# Fitting a nanobody to an HMA domain

This site on an HMA domain-containing protein from Cytophagales poses a problem of mixed chemistry. Its strands interleave hydrophobic side chains with arginines, while a neighbouring helix and loop carry acids. A binder has to cover the greasy surface without burying unpaired charges.

Target sequence: MHIGTHALDILVFKTSVHSPSDVVRLEDLLETDDRILRWNVDLEDVDKVLRIVSNTLTAPDVIRLLGAKGFTCEELPD

Starting nanobody: EVQLVESGGGLVQAGGSLRLSCVASGISISIEVLAWYRQPPGNERDWVATIAKRVTKYADSVKGRFTVSRDNAKNTLYLQMNSLEPEDTATYYCWDLWDDIWGQGTLVTVSS

Folding the sequences together gives this model.
Amino acid sequence: MHIGTHALDILVFKTSVHSPSDVVRLEDLLETDDRILRWNVDLEDVDKVLRIVSNTLTAPDVIRLLGAKGFTCEELPD
Amino acid sequence: EVQLVESGGGLVQAGGSLRLSCVASGISISIEVLAWYRQPPGNERDWVATIAKRVTKYADSVKGRFTVSRDNAKNTLYLQMNSLEPEDTATYYCWDLWDDIWGQGTLVTVSS
Repeated sequence: MHIGTHALDILVFKTSVHSPSDVVRLEDLLETDDRILRWNVDLEDVDKVLRIVSNTLTAPDVIRLLGAKGFTCEELPD
Repeated sequence: EVQLVESGGGLVQAGGSLRLSCVASGISISIEVLAWYRQPPGNERDWVATIAKRVTKYADSVKGRFTVSRDNAKNTLYLQMNSLEPEDTATYYCWDLWDDIWGQGTLVTVSS
């Protein structure tokens, strides 16, 4: 892999998402936002890791978006 | 197991056209974030294009000449290369960002 600053990156977060109802709420949020190109949440991970690909959103933007819905969200480093 | 296999490379004269294929297995190409990269002889890999759900992006050096597309029925990603130039000579790779998987590459040689 070469330095590809023009390629899309995966943003990775620790979250408070844990229940199926939380996932439904998260799905409603992320699937209705055209800036979200791909996402998943790993409920088996103790950190409930959220992965997001976006062409325009930054990690702070994602943190703010989830925070507005009552989820805690902290960027995980590379 | 995710695998990507490129094909379609070869020798072509400048100004010519070539279409590369990247056949995927273990993933659904319709939902993945995929990219084409190229590695000119003796150089680092350079980004060429990325395709995602609603977005396609191209490097400035290929914009207007190269087009990325998908055939979901064949689970295949394409790179249509037109108006080829000698500087397009490289080994071309497809890349699955989500799984961090590369194909083995296909060689394109553009002669003057």

All structures and outcomes here come from computation, not experiment. Numbering is sequential along each chain, and residues belong to the binder unless marked as the target's.

Initially, W98 in CDR3 lies against target I10, R38, W39, N40, R51 and V53, with a backbone hydrogen bond to target R51. Beside it, L97 meets target L8 and I10. E32 in CDR1 forms a salt bridge with target R38, as does K53 in CDR2 with target E31. Each step modifies the parent, meaning the best design so far.

## R54→K + W98→H

Should R54→K + W98→H bind worse than the parent? Yes, far worse by prediction, so the parent stays.

R54 in CDR2 hydrogen-bonds to the backbone of target D34 and I36. Lysine offers fewer donors, and histidine is smaller and more polar than W98. Either could hurt, but the variant has no reliable pose to inspect.

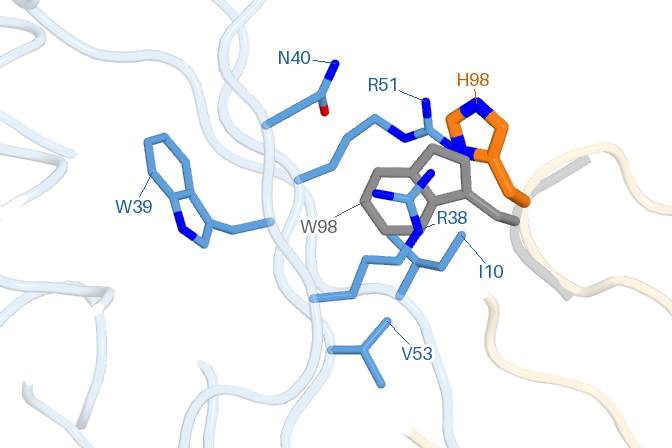
W98→H is laid onto the parent's pose, with the old side chain gray, the new one orange, and target residues including I10, R38 and R51 blue. Here and below, any dashes link polar atoms that lie close in one sampled model; the text goes by what most predictions agree on, which may be fewer bonds.

## E32→I + L97→Y

Up, down or flat: where does E32→I + L97→Y send binding? Sharply down, the prediction says, and the pair is dropped.

Isoleucine cannot form a salt bridge with target R38, and tyrosine may crowd target L8 and I10. Both explanations are inferences, since the modelled placement is uncertain.

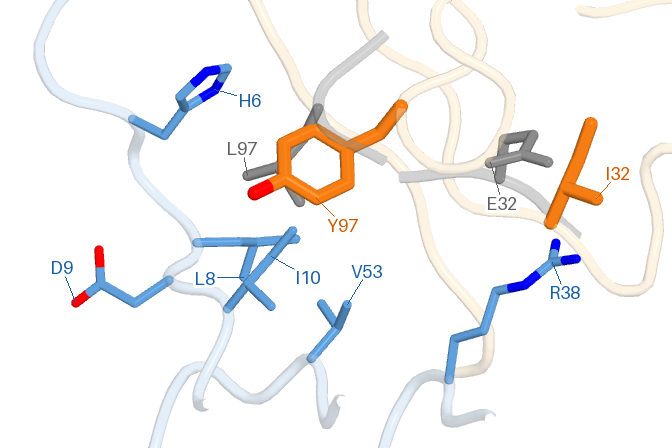
E32→I + L97→Y is shown with target L8, I10, R38 and V53.

## R54→V + D100→I

Is it true that R54→V + D100→I leaves binding unaffected? No, predicted binding drops, and the parent stands.

Valine cannot donate the hydrogen bonds that the arginine side chain gives the target backbone. D100 in CDR3 has no lasting target contact, though replacing it could disturb its loop. No trustworthy complex emerges to separate these possibilities.

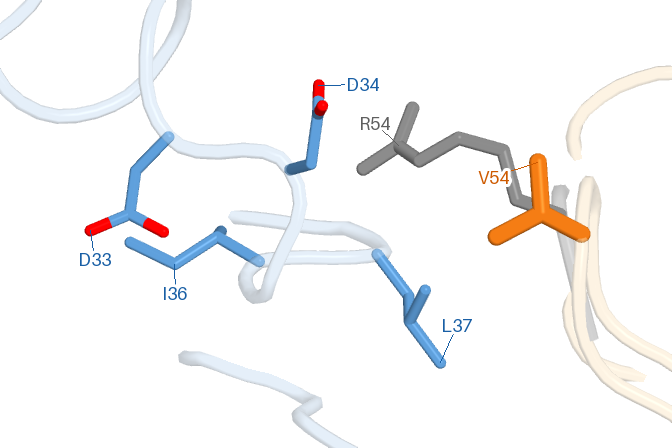
R54→V appears beside target D33, D34, I36 and L37.

## I31→L + L97→Y

Would I31→L + L97→Y weaken binding? Yes, the computed loss is large, and neither is kept.

I31 in CDR1 only grazes target R38, and leucine is a conservative replacement. Tyrosine at 97 again accompanies an unsettled pose, suggesting that its ring fits poorly beside target L8, though it is never tested alone.

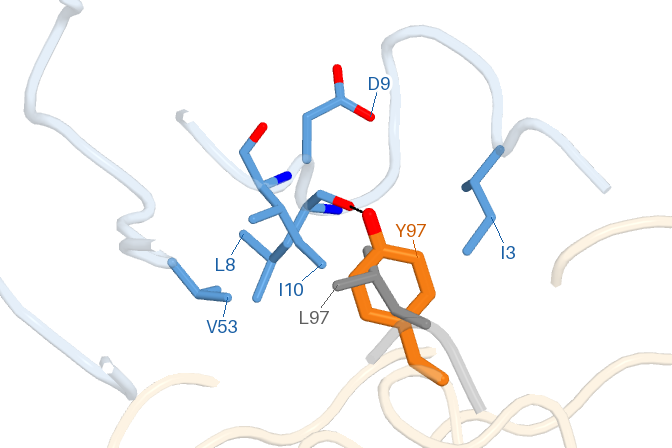
L97→Y is drawn with target I3, L8, I10 and V53.

## V33→G + K53→S + L97→F + W98→L

Does V33→G + K53→S + L97→F + W98→L move binding up, down or nowhere? Far down in the model, so the parent remains.

Glycine removes the CDR1 side chain touching target V53, serine gives up the salt bridge to target E31, and both hydrophobic CDR3 residues change shape. The variant has no dependable pose, and the blame cannot be divided.

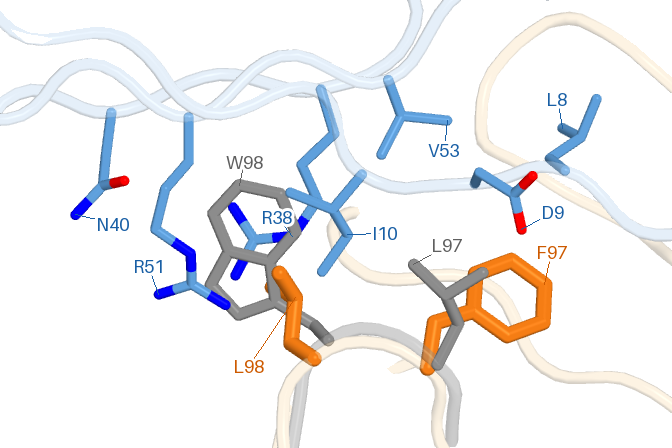
L97→F + W98→L is overlaid on the parent's pose near target L8, I10, R38 and V53.

## I31→T + L97→S

Is binding indifferent to I31→T + L97→S? No, it is expected to fall steeply, and both are discarded.

Both positions become smaller and more polar, and the binder's placement becomes unclear. Serine is probably too short to cover target L8 and I10, while threonine's effect near target R38 is unresolved.

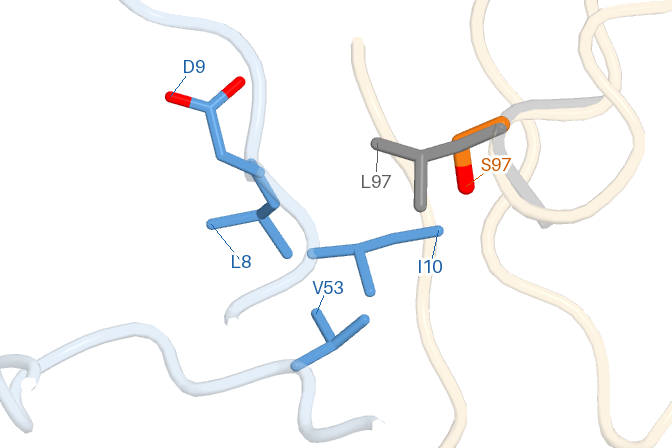
L97→S is placed on the parent's pose beside target L8, D9, I10 and V53.

## I31→L + E32→Y

Should we expect I31→L + E32→Y to trail the parent? Yes, predicted binding is much weaker, so nothing carries forward.

As with isoleucine at 32, tyrosine removes the negative charge facing target R38, and no convincing complex results. That points to the salt bridge, although L31 may contribute.

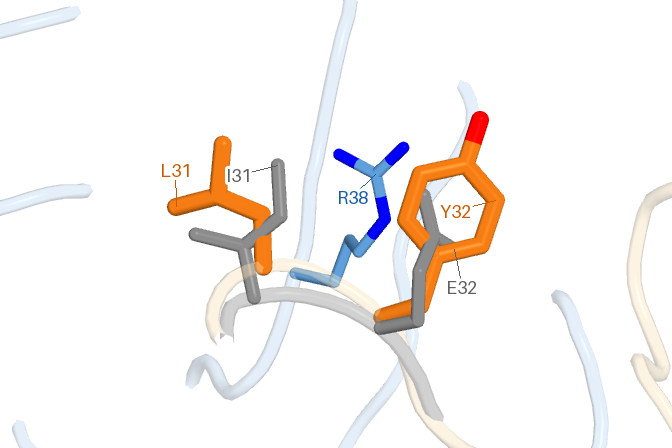
I31→L + E32→Y is superimposed on the parent's pose at target R38.

## L97→Q + W98→F

Up, down or flat for L97→Q + W98→F? Flat: computed binding is about the same, and the parent is retained.

F98 keeps tryptophan's neighbours and its backbone hydrogen bond to target R51. Q97 trades hydrophobic packing for a hydrogen bond to the backbone of target L8. Elsewhere, V33 reaches target R38, and W95 and W102 reach target I3. Gains and losses apparently balance.

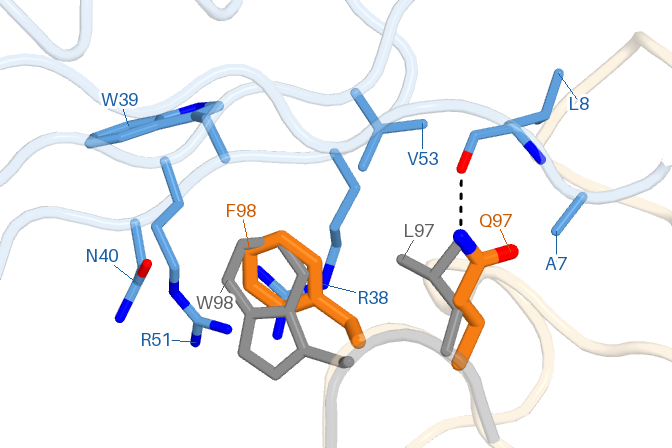
L97→Q + W98→F is shown with target A7, L8, R38 and R51.

## V33→Y + W98→Q

Would V33→Y + W98→Q leave binding as it is? No, a large drop is predicted, and the pair is rejected.

Tyrosine may be too bulky where valine meets target V53. Glutamine lacks the flat aromatic face that suits the flanks of target R38 and R51. The pose is too uncertain to confirm either idea.

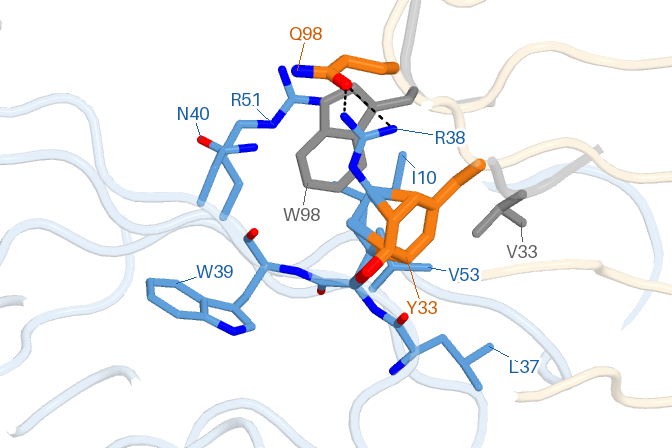
V33→Y + W98→Q appears among target L37, R38, R51 and V53.

## V55→L + W98→F

Should V55→L + W98→F bind worse than the parent? No, it is predicted to bind better and becomes the new parent.

In CDR2, L55 keeps valine's contacts with target L37 and N55 and extends to target L8. F98 preserves the contacts of W98. Leucine's longer reach is a plausible source of the gain, but neither substitution is isolated.

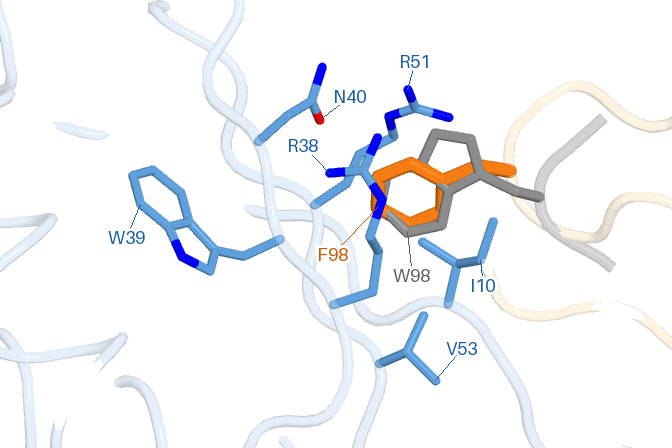
W98→F is drawn with target I10, R38, W39, N40, R51 and V53.

## V33→P + F98→W

Does binding go up, go down or stay flat with V33→P + F98→W? Down, as modelled, so the parent keeps V33 and F98.

Proline touches target R38 as well as V53, tryptophan matches phenylalanine's contacts, and L97 picks up target L8. These contacts do not explain the decline.

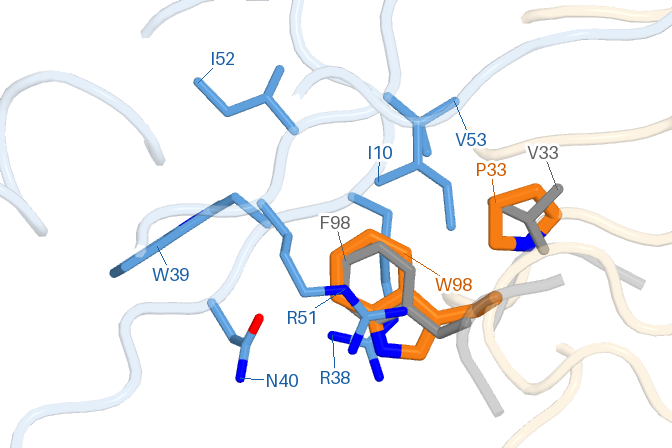
V33→P + F98→W is shown near target I10, R38, R51 and V53.

## I31→L + F98→W

Is I31→L + F98→W neutral for binding? No, computed binding falls, and the parent holds.

L31 makes a backbone hydrogen bond to target R38, R54 bonds to the backbone of target D33, and L97 meets target L8. However, W98 loses target I10 and the hydrogen bond to target R51, which may outweigh those additions.

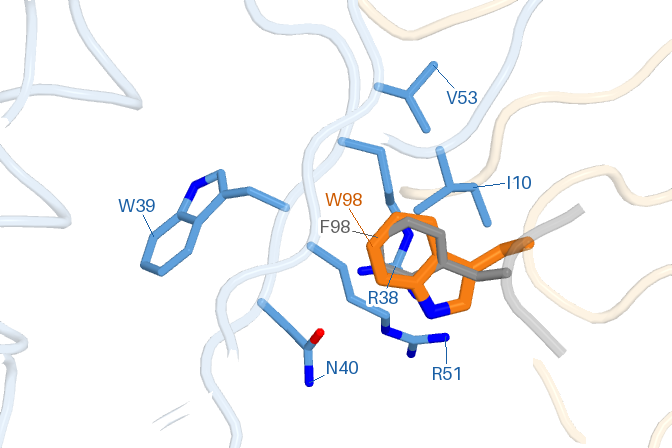
F98→W appears with target I10, R38, N40 and R51.

## A52→G + K57→F

Is A52→G + K57→F likely to bind less well than the parent? Yes, far less well by prediction, so it is set aside.

Within CDR2, glycine removes the methyl group resting on target L37 and adds flexibility. Phenylalanine replaces a lysine that only brushes target A7. Without a settled pose, the cause stays open.

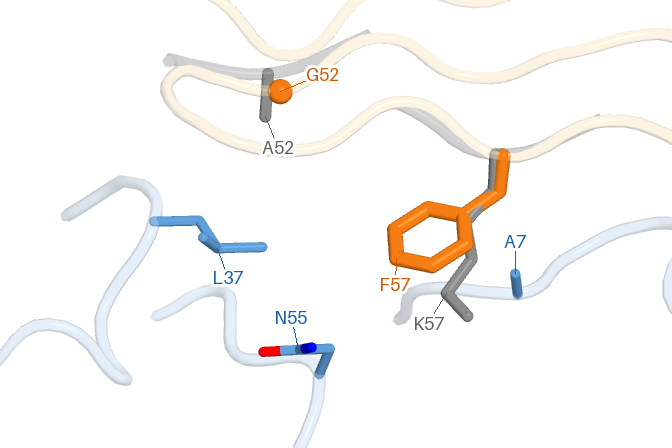
A52→G + K57→F is laid onto the parent's pose by target A7, L37 and N55.

## E32→S + W95→F

Up, down or flat: what does E32→S + W95→F do to binding? Down is the prediction, and neither is adopted.

Serine reduces the salt bridge with target R38 to a glancing contact, and the smaller ring at CDR3 position 95 loses target H6. I31 and V33 gain contacts with target R38, apparently without making up the difference.

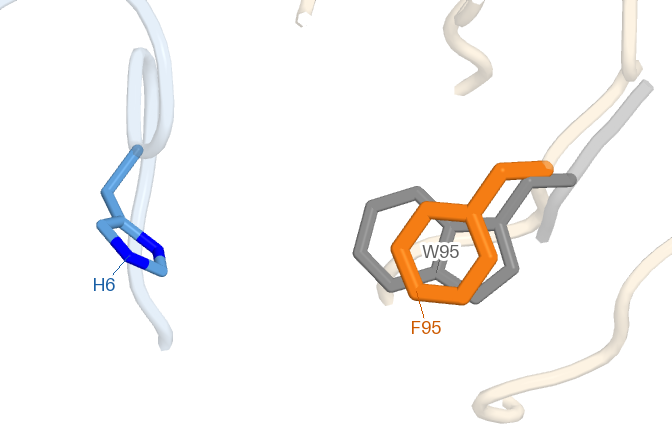
W95→F is shown beside target H6.

## L55→I + F98→D

Does L55→I + F98→D leave binding unchanged? No, modelled binding plunges, and the parent continues.

Aspartate might seem suited to target R38 and R51, but it gives up the ring that also covers target I10 and V53. Isoleucine's earlier branching may fit target L37 less well too. No reliable pose supports a firmer account.

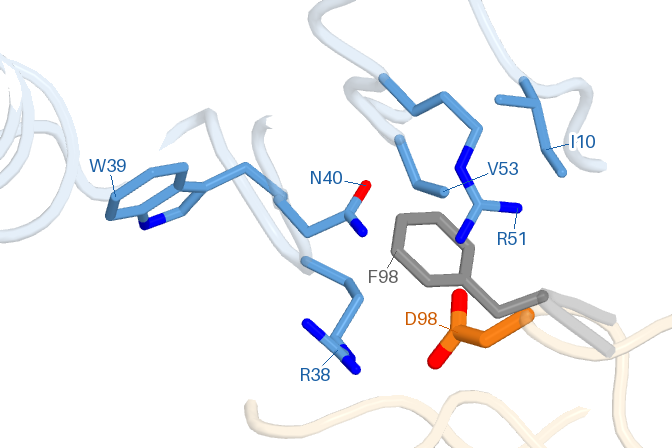
F98→D is overlaid on the parent's pose among target I10, R38, R51 and V53.

## V33→P + L97→Q + F98→W + D99→Y

Should V33→P + L97→Q + F98→W + D99→Y bind worse than the parent? No, predicted binding improves, and all four carry forward.

Q97 leaves target I10 and V53 for target A7 and L8, hydrogen-bonding to the latter's backbone. P33 adds target R38, which Y99 skims where aspartate had no steady contact. I31, framework Y37 and K53 gain packing against target R38, I3 and L37, respectively. Meanwhile, W98 loses target I10, L55 loses target L8, and R54 loses its bonds to the target backbone.

Since V33→P + F98→W alone sets this same parent back, L97→Q + D99→Y together make the difference, perhaps through glutamine's hydrogen bond.

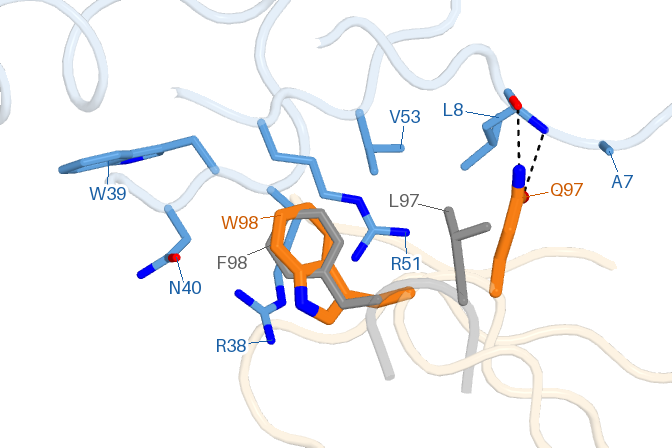
L97→Q + F98→W is drawn with target A7, L8, R38 and R51.

## I31→H + K53→S + L55→G + W98→D

Is binding up, down or flat after I31→H + K53→S + L55→G + W98→D? Far down by computation, so all four are dropped.

These substitutions remove the charge facing target E31, the leucine against target L37 and N55, and the ring against the target strands. Histidine also alters the surface meeting target R38. The binder cannot be placed with confidence, and no single cause can be assigned.

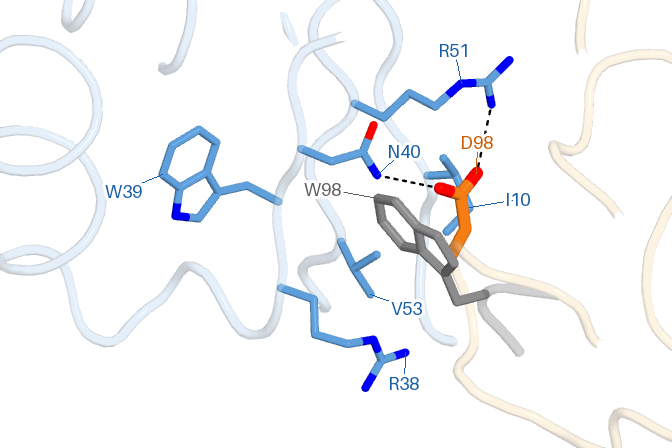
W98→D appears with target R38, W39, N40, R51 and V53.

## R54→K + T56→I

Is it true that R54→K + T56→I makes no difference? No, binding is predicted to rise, and this variant becomes the parent.

K54 keeps the salt bridge that R54 now makes with target D34, though not its packing. K53 exchanges its salt bridge with target E31 for hydrogen bonds to the backbone of target D33 and I36. Position 56 has no stable target contact before or after, so the pair may act by reshaping CDR2.

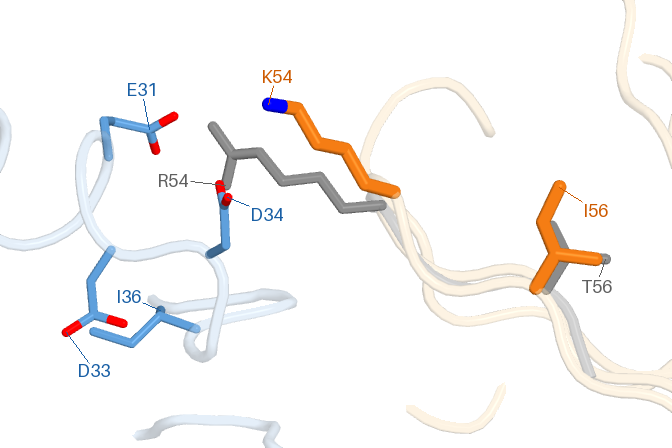
R54→K + T56→I is shown with target E31, D33, D34 and I36.

## A52→E + L55→I

Would A52→E + L55→I bind more weakly than the parent? Yes, much more weakly in the model, and the parent stays.

Glutamate puts bulk and charge where alanine meets target L37, near an already acidic loop. Isoleucine reshapes the contact with target L37 and N55. Either could explain the lack of a well-defined pose.

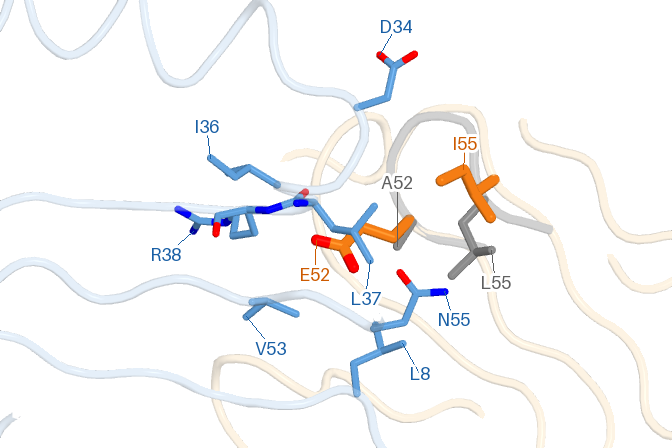
A52→E + L55→I is laid onto the parent's pose near target D34, L37 and N55.

## V33→P + R54→K + V55→L + T56→I + L97→Q + D99→Y

The best design overall carries these six substitutions. Its interface is modelled with confidence, and its predicted binding is far better than the starting nanobody's.

Final sequence: EVQLVESGGGLVQAGGSLRLSCVASGISISIEPLAWYRQPPGNERDWVATIAKKLIKYADSVKGRFTVSRDNAKNTLYLQMNSLEPEDTATYYCWDQWYDIWGQGTLVTVSS

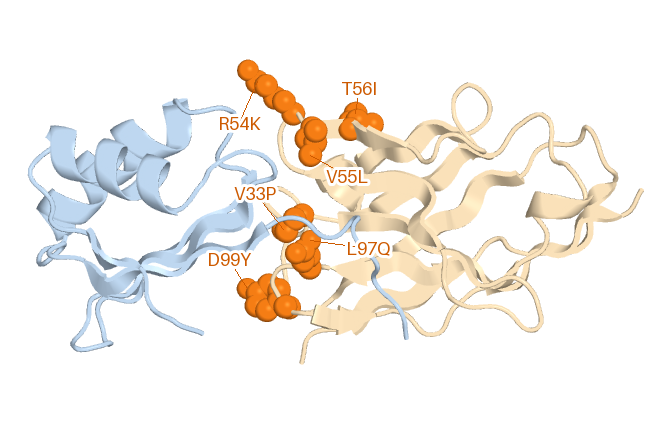
The final complex shows the target in pale blue and the binder in pale orange, with side chains that differ from the start as orange spheres.

Against this target, the predictions favor tryptophan or phenylalanine at 98 to cover the strands, and glutamate at 32 to pair with target R38. At 97, they accept leucine for packing or glutamine for reaching the backbone of target L8, with glutamine faring best alongside P33 and Y99. In CDR2, they favor alanine at 52 and leucine at 55 against target L37, with positive side chains at 53 and 54 facing the acidic loop.

Because the substitutions come in groups, individual warnings are tentative. The predictions disfavor histidine or a nonaromatic residue at 98, an aromatic ring or serine at 97, glycine or glutamate at 52, isoleucine or glycine at 55, and loss of charge at 32, 53 or 54.